# Changing a nanobody against a PqqD family protein

The surface covered by this nanobody was mostly helical, with a short strand and loops at its edges. It belonged to a PqqD family protein from Eubacteriales and mixed small and aromatic side chains with polar and charged ones. Every structure and binding outcome described here was computed, not measured.

Target sequence: MEYRVNPNAVYVEVCDEYLLVAVGEARGRLPQLRKLSESGAFIWRELEKGLASESIICAVMQEYEVSCDEAQSGFAAFVSTLMKEGYITESE

Starting nanobody: QVQLQESGGGLVQPGGSLTLSCAASGYTFSAYGMGWFRQAPGKENEGVAAIGAVSGSTTYADSVKGRFTISRDNAKDTVYLRMNSLKPEDTAIYYCASDFFGTMRSADYDYWGQGTQVTVSS

This is the structural model for those sequences.
Amino acid sequence: MEYRVNPNAVYVEVCDEYLLVAVGEARGRLPQLRKLSESGAFIWRELEKGLASESIICAVMQEYEVSCDEAQSGFAAFVSTLMKEGYITESE
Amino acid sequence: QVQLQESGGGLVQPGGSLTLSCAASGYTFSAYGMGWFRQAPGKENEGVAAIGAVSGSTTYADSVKGRFTISRDNAKDTVYLRMNSLKPEDTAIYYCASDFFGTMRSADYDYWGQGTQVTVSS
């Protein structure tokens, strides 16, 4: 299962905050700003690179020193949440 | 809408015990890690304890190891912090937090409660 970030949600780092900014057609449809946790920002940036889900899960395991099951669960929760909010779509 | 609500704070004597609760709603609680954080007056927010979603692995700040216990009850969508042998330096506002992983870094958390005051009087 592969995912794609909304091209009208721009990732910005400001003063140790991680933000998604609604631009273009997303303005008025998404919140103007959506804060991400550091872990959420990490996953978002990996998705922006176009990495496969399995590669992102491996990167989470290394960065946060969590088990495969916890990385899979956390990745799925992130994607599910942001898909419901309109920030992520399924690619295939 | 995700909501986290702490309870169980209060005034206690040194050496006493309290158990904090954090009730969660508006999301699939069992899929998320949870953490407890505290902020004393004039000090930075610090991680106290964290618990993972799947493995249930726990992490504690060195200052609370052996005195505090984090646990969760996924049937009640609630995380707990049992605090024993309380010291005046444990006085702080305690916050529960939820995100995809159970880390000790406040920056890793998306969702935060309003906080509950714990005061340990000398």

Residues are numbered sequentially along each chain, not by an antibody scheme. At the start, the binder's third recognition loop, CDR3, placed Phe100 and Phe101 against the helices and hydrogen-bonded to target residues Ser37 to Ser39. CDR1 reached target Ala77 and Thr81, while CDR2 met target Asp69 and Glu70. Each step began from the current lead, the best design up to that point.

## Step 1: Ser55 to Tyr and Phe100 to His

With Ser55 changed to Tyr and Phe100 to His, the binder was predicted to bind less strongly. Ser55 had hydrogen-bonded to target Glu70, and Phe100 had rested against target Gly74, Ala77 and Phe78. The variant could not be placed reliably and was dropped. Either tyrosine's bulk or histidine's polarity may have been responsible.

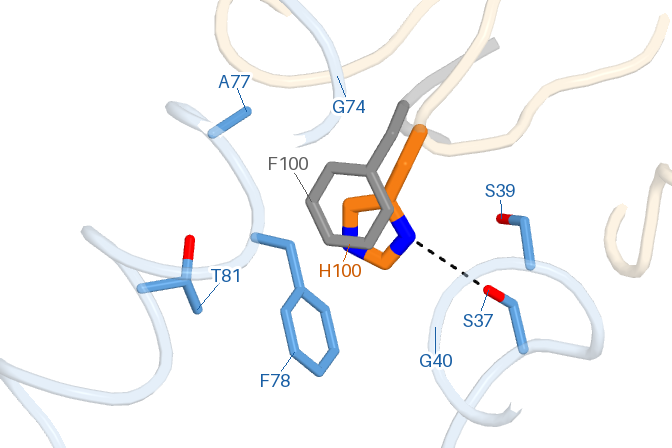
Phe100 to His near target Gly74, Ala77 and Phe78, with the old side chain gray, the new one orange and target residues blue. Here and below, any dashes link polar atoms that lie close in one sampled model; some don't hold up in repeat predictions, and the text doesn't count them.

## Step 2: Phe100 to Leu and Arg105 to Gln

Swapping in Leu100 and Gln105 left predicted binding about level with the current lead, which stayed. Leucine kept target Gly74 and Phe78 but lost Ala77, suggesting that another nonpolar side chain could serve here. Arg105 had only grazed target Glu38 and Tyr64, and glutamine made no lasting contact.

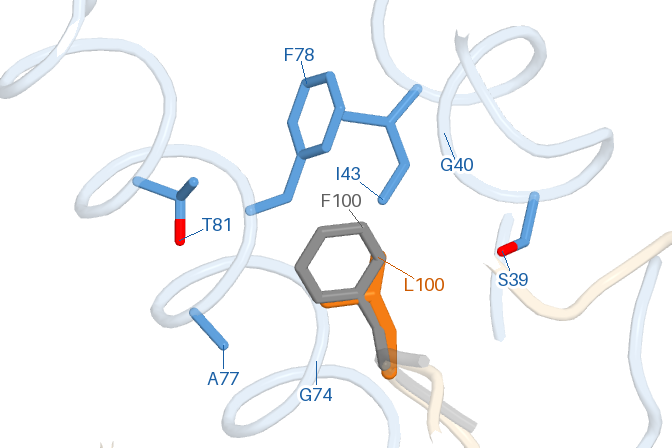
Phe100 to Leu beside target Gly74, Ala77 and Phe78.

## Step 3: Val54 to Lys and Gly56 to Lys

Once lysines replaced Val54 and Gly56, the binder was expected to hold more loosely. Val54 had leaned on target Asp69, and Gly56 had brushed Glu70. Although these acidic neighbours could attract lysine, no dependable binding arrangement emerged, and the starting design remained the lead.

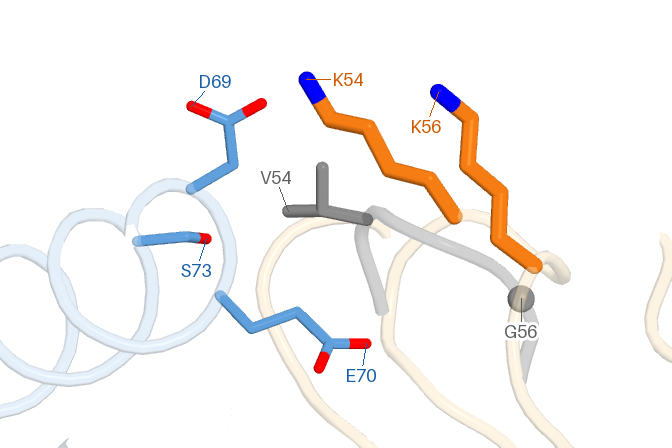
Val54 to Lys and Gly56 to Lys, laid onto the earlier pose near target Asp69, Glu70 and Ser73.

## Step 4: Ser57 to Arg and Phe100 to Trp

Relative to the current lead, the Arg57 and Trp100 variant was predicted to bind better. Tryptophan kept target Gly74, Ala77 and Phe78 and also reached Ser39 and Thr81. Ser57 had skimmed target Glu70 and arginine found no steady partner, so the larger ring was the likelier cause. At target Ser37, binder Asp99 lost a hydrogen bond and Asp110 gained one. Both changes were carried forward.

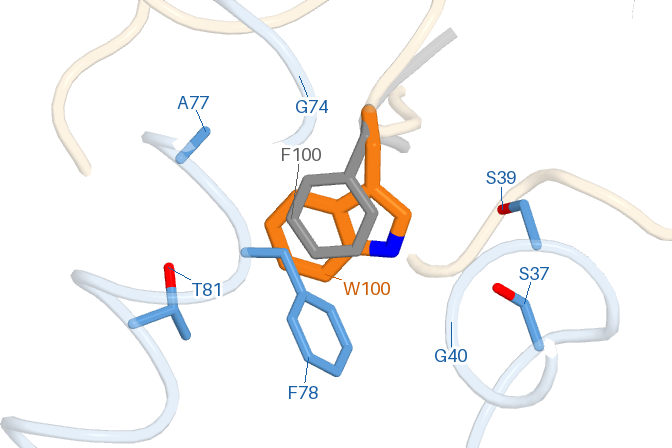
Phe100 to Trp among target Ser39, Gly74, Ala77, Phe78 and Thr81.

## Step 5: Val54 to Lys and Arg105 to Asp

Modelling Lys54 with Asp105 gave greatly impaired binding. The backbone of Val54 had hydrogen-bonded to target Glu70, while Arg105 had lightly touched Tyr64. Nearby target acids may have repelled the new aspartate, but there was no trustworthy complex to show this. Neither change was kept.

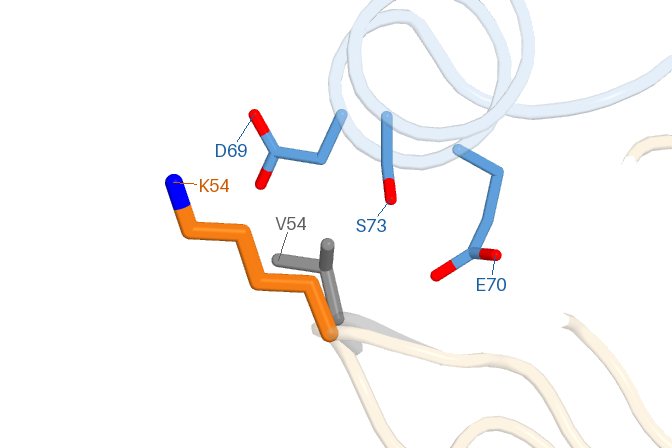
Val54 to Lys, laid onto the earlier pose beside target Asp69, Glu70 and Ser73.

## Step 6: Asp110 to Glu

With Asp110 changed to Glu, interaction with the target was predicted to be favoured. Glutamate preserved both hydrogen bonds to target Ser37 and added a salt bridge with Arg34 on the target's strand. Its extra methylene group probably brought the charge within reach. This variant became the current lead.

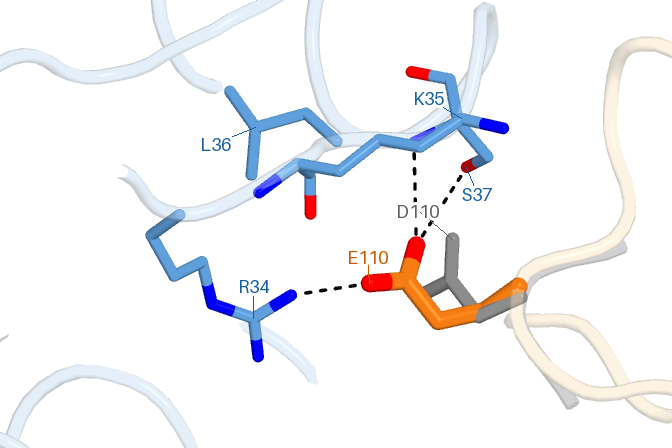
Asp110 to Glu beside target Arg34, Lys35 and Ser37.

## Step 7: Arg57 to Ser and Phe101 to Ile

Given Ser57 and Ile101, the binder was predicted to bind far less strongly, and the pair was set aside. Phe101 had touched target Ser39, Ile43, Val60, Tyr64 and Gly74, whereas isoleucine here retained only Tyr64. Position 57 lost a faint contact with target Val66. Reduced packing was a plausible cause, although the two changes were not separated.

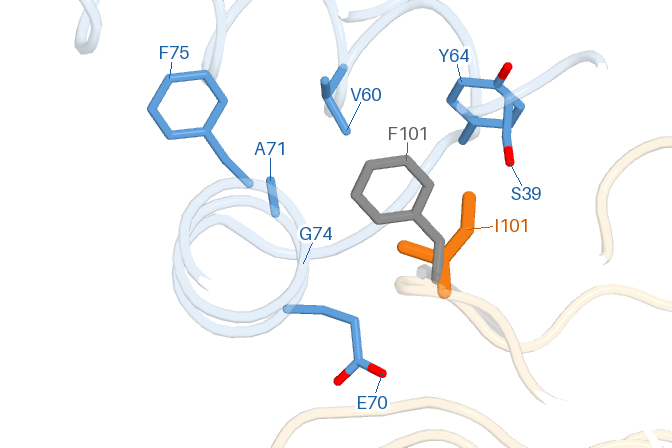
Phe101 to Ile near target Ser39, Val60, Tyr64 and Gly74.

## Step 8: Ala107 to Leu

Swapping Ala107 for Leu produced modelled binding much like that of the current lead, so alanine stayed. Both residues lay against target Glu38 and shared a backbone hydrogen bond with it. The longer side chain found no new partner.

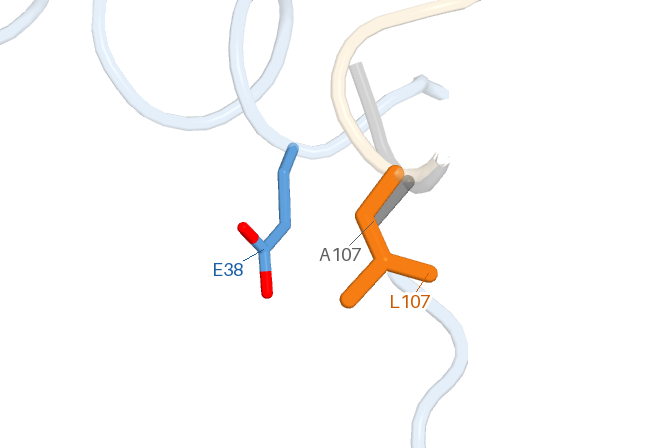
Ala107 to Leu beside target Glu38.

## Step 9: Phe101 to Glu

Once Phe101 became Glu, predicted binding was far looser, with no reliable placement on the target. The ring had occupied a largely nonpolar site including target Ile43, Val60 and Tyr64, where burying a negative charge would probably be costly. The change was discarded.

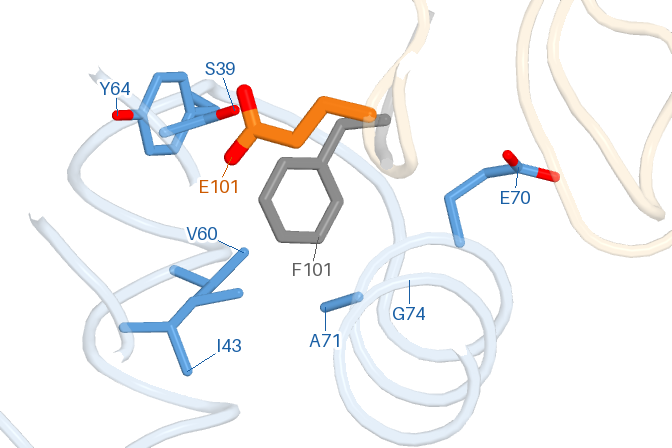
Phe101 to Glu, laid onto the earlier pose among target Ile43, Val60 and Tyr64.

## Step 10: Trp100 to Phe

Relative to the current lead, returning Trp100 to Phe gave far worse predicted binding. The smaller ring lost target Ser39 and Thr81. Binder Glu110 also lost its hydrogen bonds to target Ser37, and new ones from binder Asp99 apparently did not compensate. This single change isolated the value of tryptophan, which was retained.

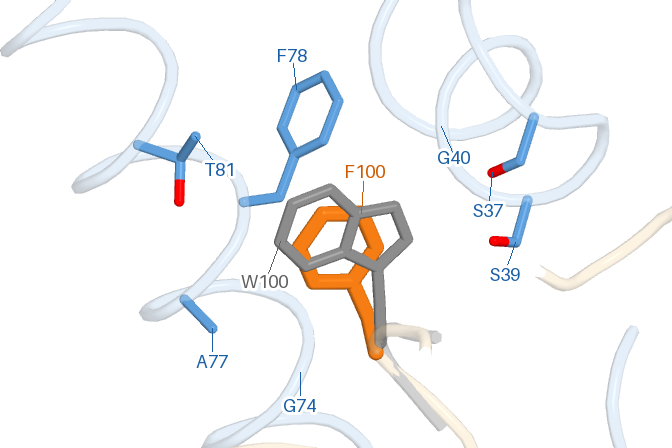
Trp100 to Phe among target Ser39, Gly74, Phe78 and Thr81.

## Step 11: Phe101 to Ile and Asp108 to Glu

Modelling Ile101 with Glu108 gave greatly improved binding. Asp108 had hydrogen-bonded to target Ser37 and Ser39 but sat near the like charge of Glu38. Glutamate instead formed a salt bridge with target Lys35, rested on Ser37 and made a backbone hydrogen bond with Glu38, which binder Arg105 and Ala107 released.

Isoleucine now touched target Ser39, Val60 and Tyr64, and binder Asp99 and Trp100 gained hydrogen bonds to target Ser37. Better charge pairing may have reseated the loop to suit isoleucine, though Glu108 was never tested alone. Both changes entered the current lead.

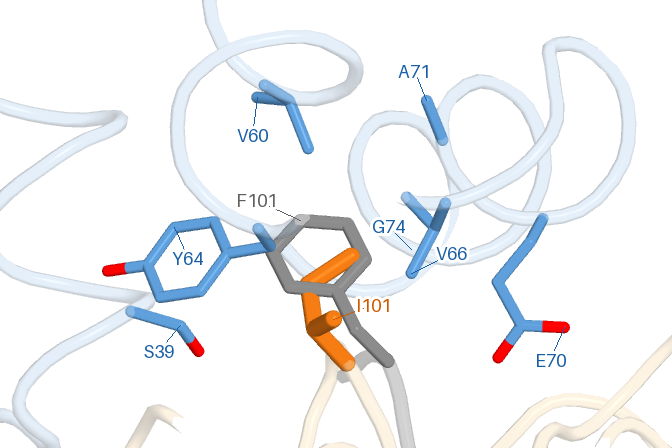
Phe101 to Ile beside target Ser39, Val60 and Tyr64.

## Step 12: Val54 to Lys and Trp100 to Thr

With Lys54 and Thr100, the computed interaction was strongly disfavoured, and the lead stood. Threonine still met target Gly74, Ala77 and Phe78 but lost Thr81 and the hydrogen bond to Ser37. Lysine traded target Asp69 for Ser73 and a backbone hydrogen bond to Glu70. Losing the broad ring seemed the likelier cause.

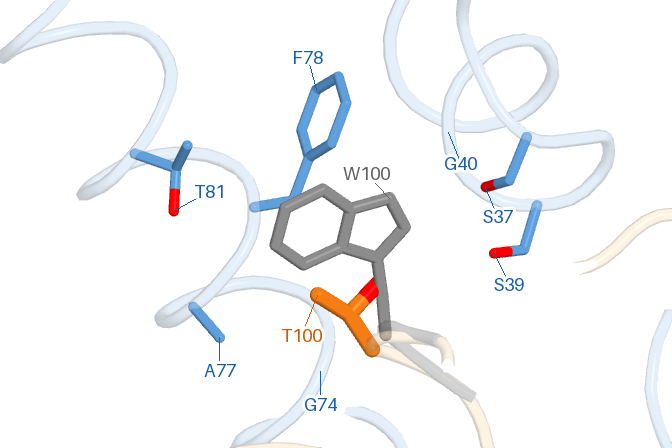
Trp100 to Thr near target Ser37, Gly74, Phe78 and Thr81.

## Step 13: Ala31 to Thr and Val54 to Lys

Carrying Thr31 and Lys54, the binder was expected to bind about as strongly as before. Position 31 kept its backbone hydrogen bond to target Ser73, and lysine touched Ser73 as well as Asp69, while binder Tyr32 lost its bond to target Thr81. Neither change was kept, but the result suggested that Lys54 alone need not explain the earlier setbacks.

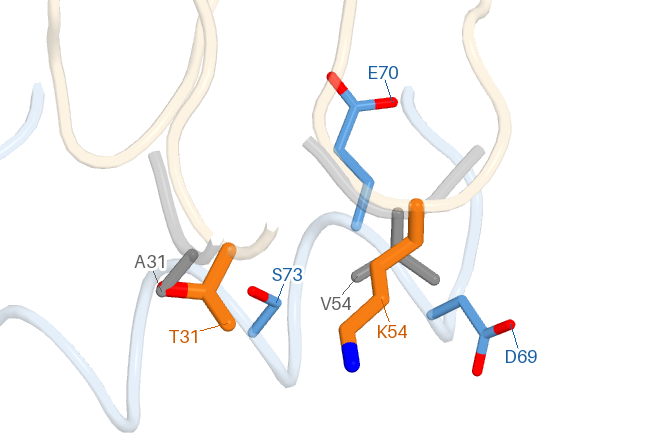
Val54 to Lys and Ala31 to Thr near target Asp69, Glu70 and Ser73.

## Step 14: Trp100 to Gly and Glu110 to Lys

Swapping in Gly100 and Lys110 made a far weaker predicted binder, whose position on the target was uncertain. Glycine removed the ring that had covered target Gly74, Ala77, Phe78 and Thr81, and lysine reversed the charge that had paired with target Arg34. Both plausibly hurt, and neither was retained.

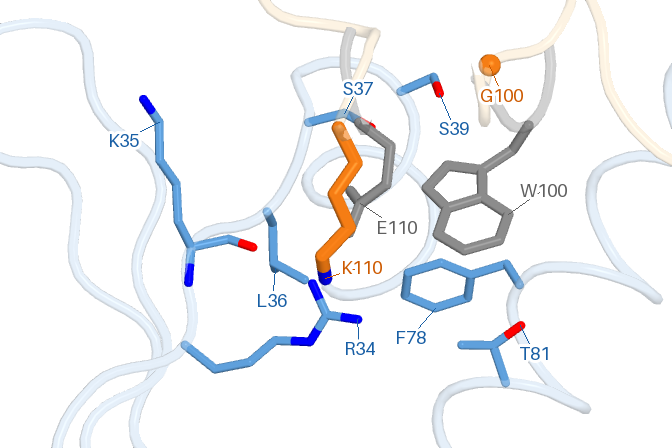
Trp100 to Gly and Glu110 to Lys, laid onto the earlier pose near target Arg34, Ser37, Phe78 and Thr81.

## Step 15: Thr103 to Ala and Tyr109 to Arg

Once Ala103 and Arg109 were introduced, modelled binding was much looser. Thr103 had pressed on target Tyr64, and Tyr109 had just reached Ser37, but neither replacement held a contact. The binder shifted, and its Ser55 lost the hydrogen bond to target Glu70. The original residues, which stayed, may have supported the loop's shape.

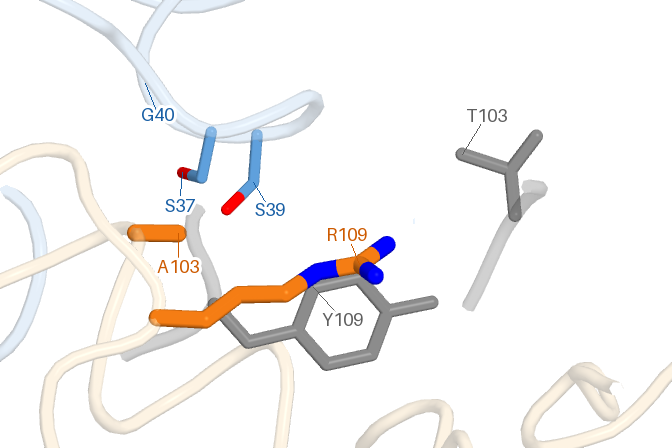
Thr103 to Ala and Tyr109 to Arg, with the old binder laid onto the new pose near target Ser37, Ser39 and Gly40.

## Step 16: Tyr32 to His and Ile101 to Gln

Relative to the current lead, the His32 and Gln101 variant was predicted to bind far worse and was rejected. Tyr32 had touched target Ala77 and hydrogen-bonded to Thr81, while Ile101 had covered target Ser39, Val60 and Tyr64. No convincing complex emerged, and either the shorter ring or the polar amide could have been at fault.

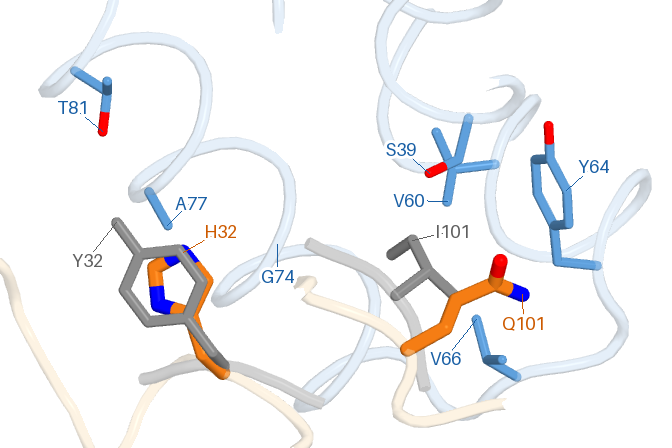
Ile101 to Gln and Tyr32 to His near target Val60, Tyr64, Ala77 and Thr81.

## The design with Arg57, Trp100, Ile101, Glu108 and Glu110

The best design came from step 11 and was predicted to bind far better than the starting nanobody, with a confidently modelled interface.

Final sequence: QVQLQESGGGLVQPGGSLTLSCAASGYTFSAYGMGWFRQAPGKENEGVAAIGAVSGRTTYADSVKGRFTISRDNAKDTVYLRMNSLKPEDTAIYYCASDWIGTMRSAEYEYWGQGTQVTVSS

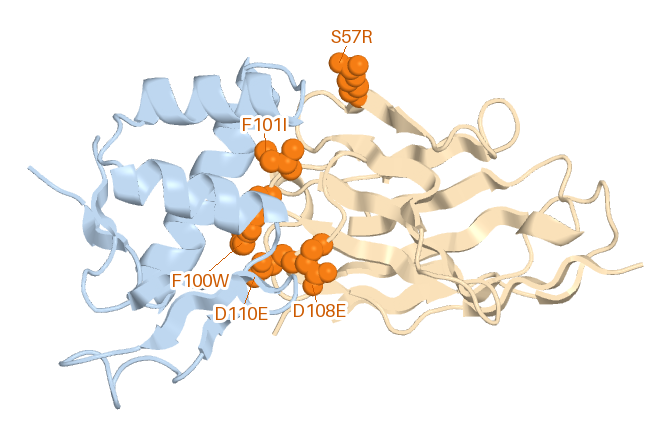
The whole final complex, with the target pale blue, the binder pale orange and side chains that differ from the start as orange spheres.

## What this target wants from a binder

The predictions favoured an interface carried by CDR3. Binder position 100 did best with tryptophan spread across target Gly74, Ala77, Phe78 and Thr81. Position 101 called for a nonpolar side chain against target Val60 and Tyr64, with isoleucine succeeding only in the design that also had Glu108 and Arg57. Glutamates at binder positions 108 and 110 reached target Lys35 and Arg34, which the shorter aspartates had not. Binder Tyr32, Ser55 and Asp99 supplied supporting hydrogen bonds.

The predictions argued against shrinking Trp100 or placing an acid at position 101. Less directly, paired changes warned against glutamine at 101, reversing the charge at 105 or 110, and replacing Thr103 and Tyr109 together. Extra bulk at 107 and lysines facing the target's acidic patch brought no predicted gain.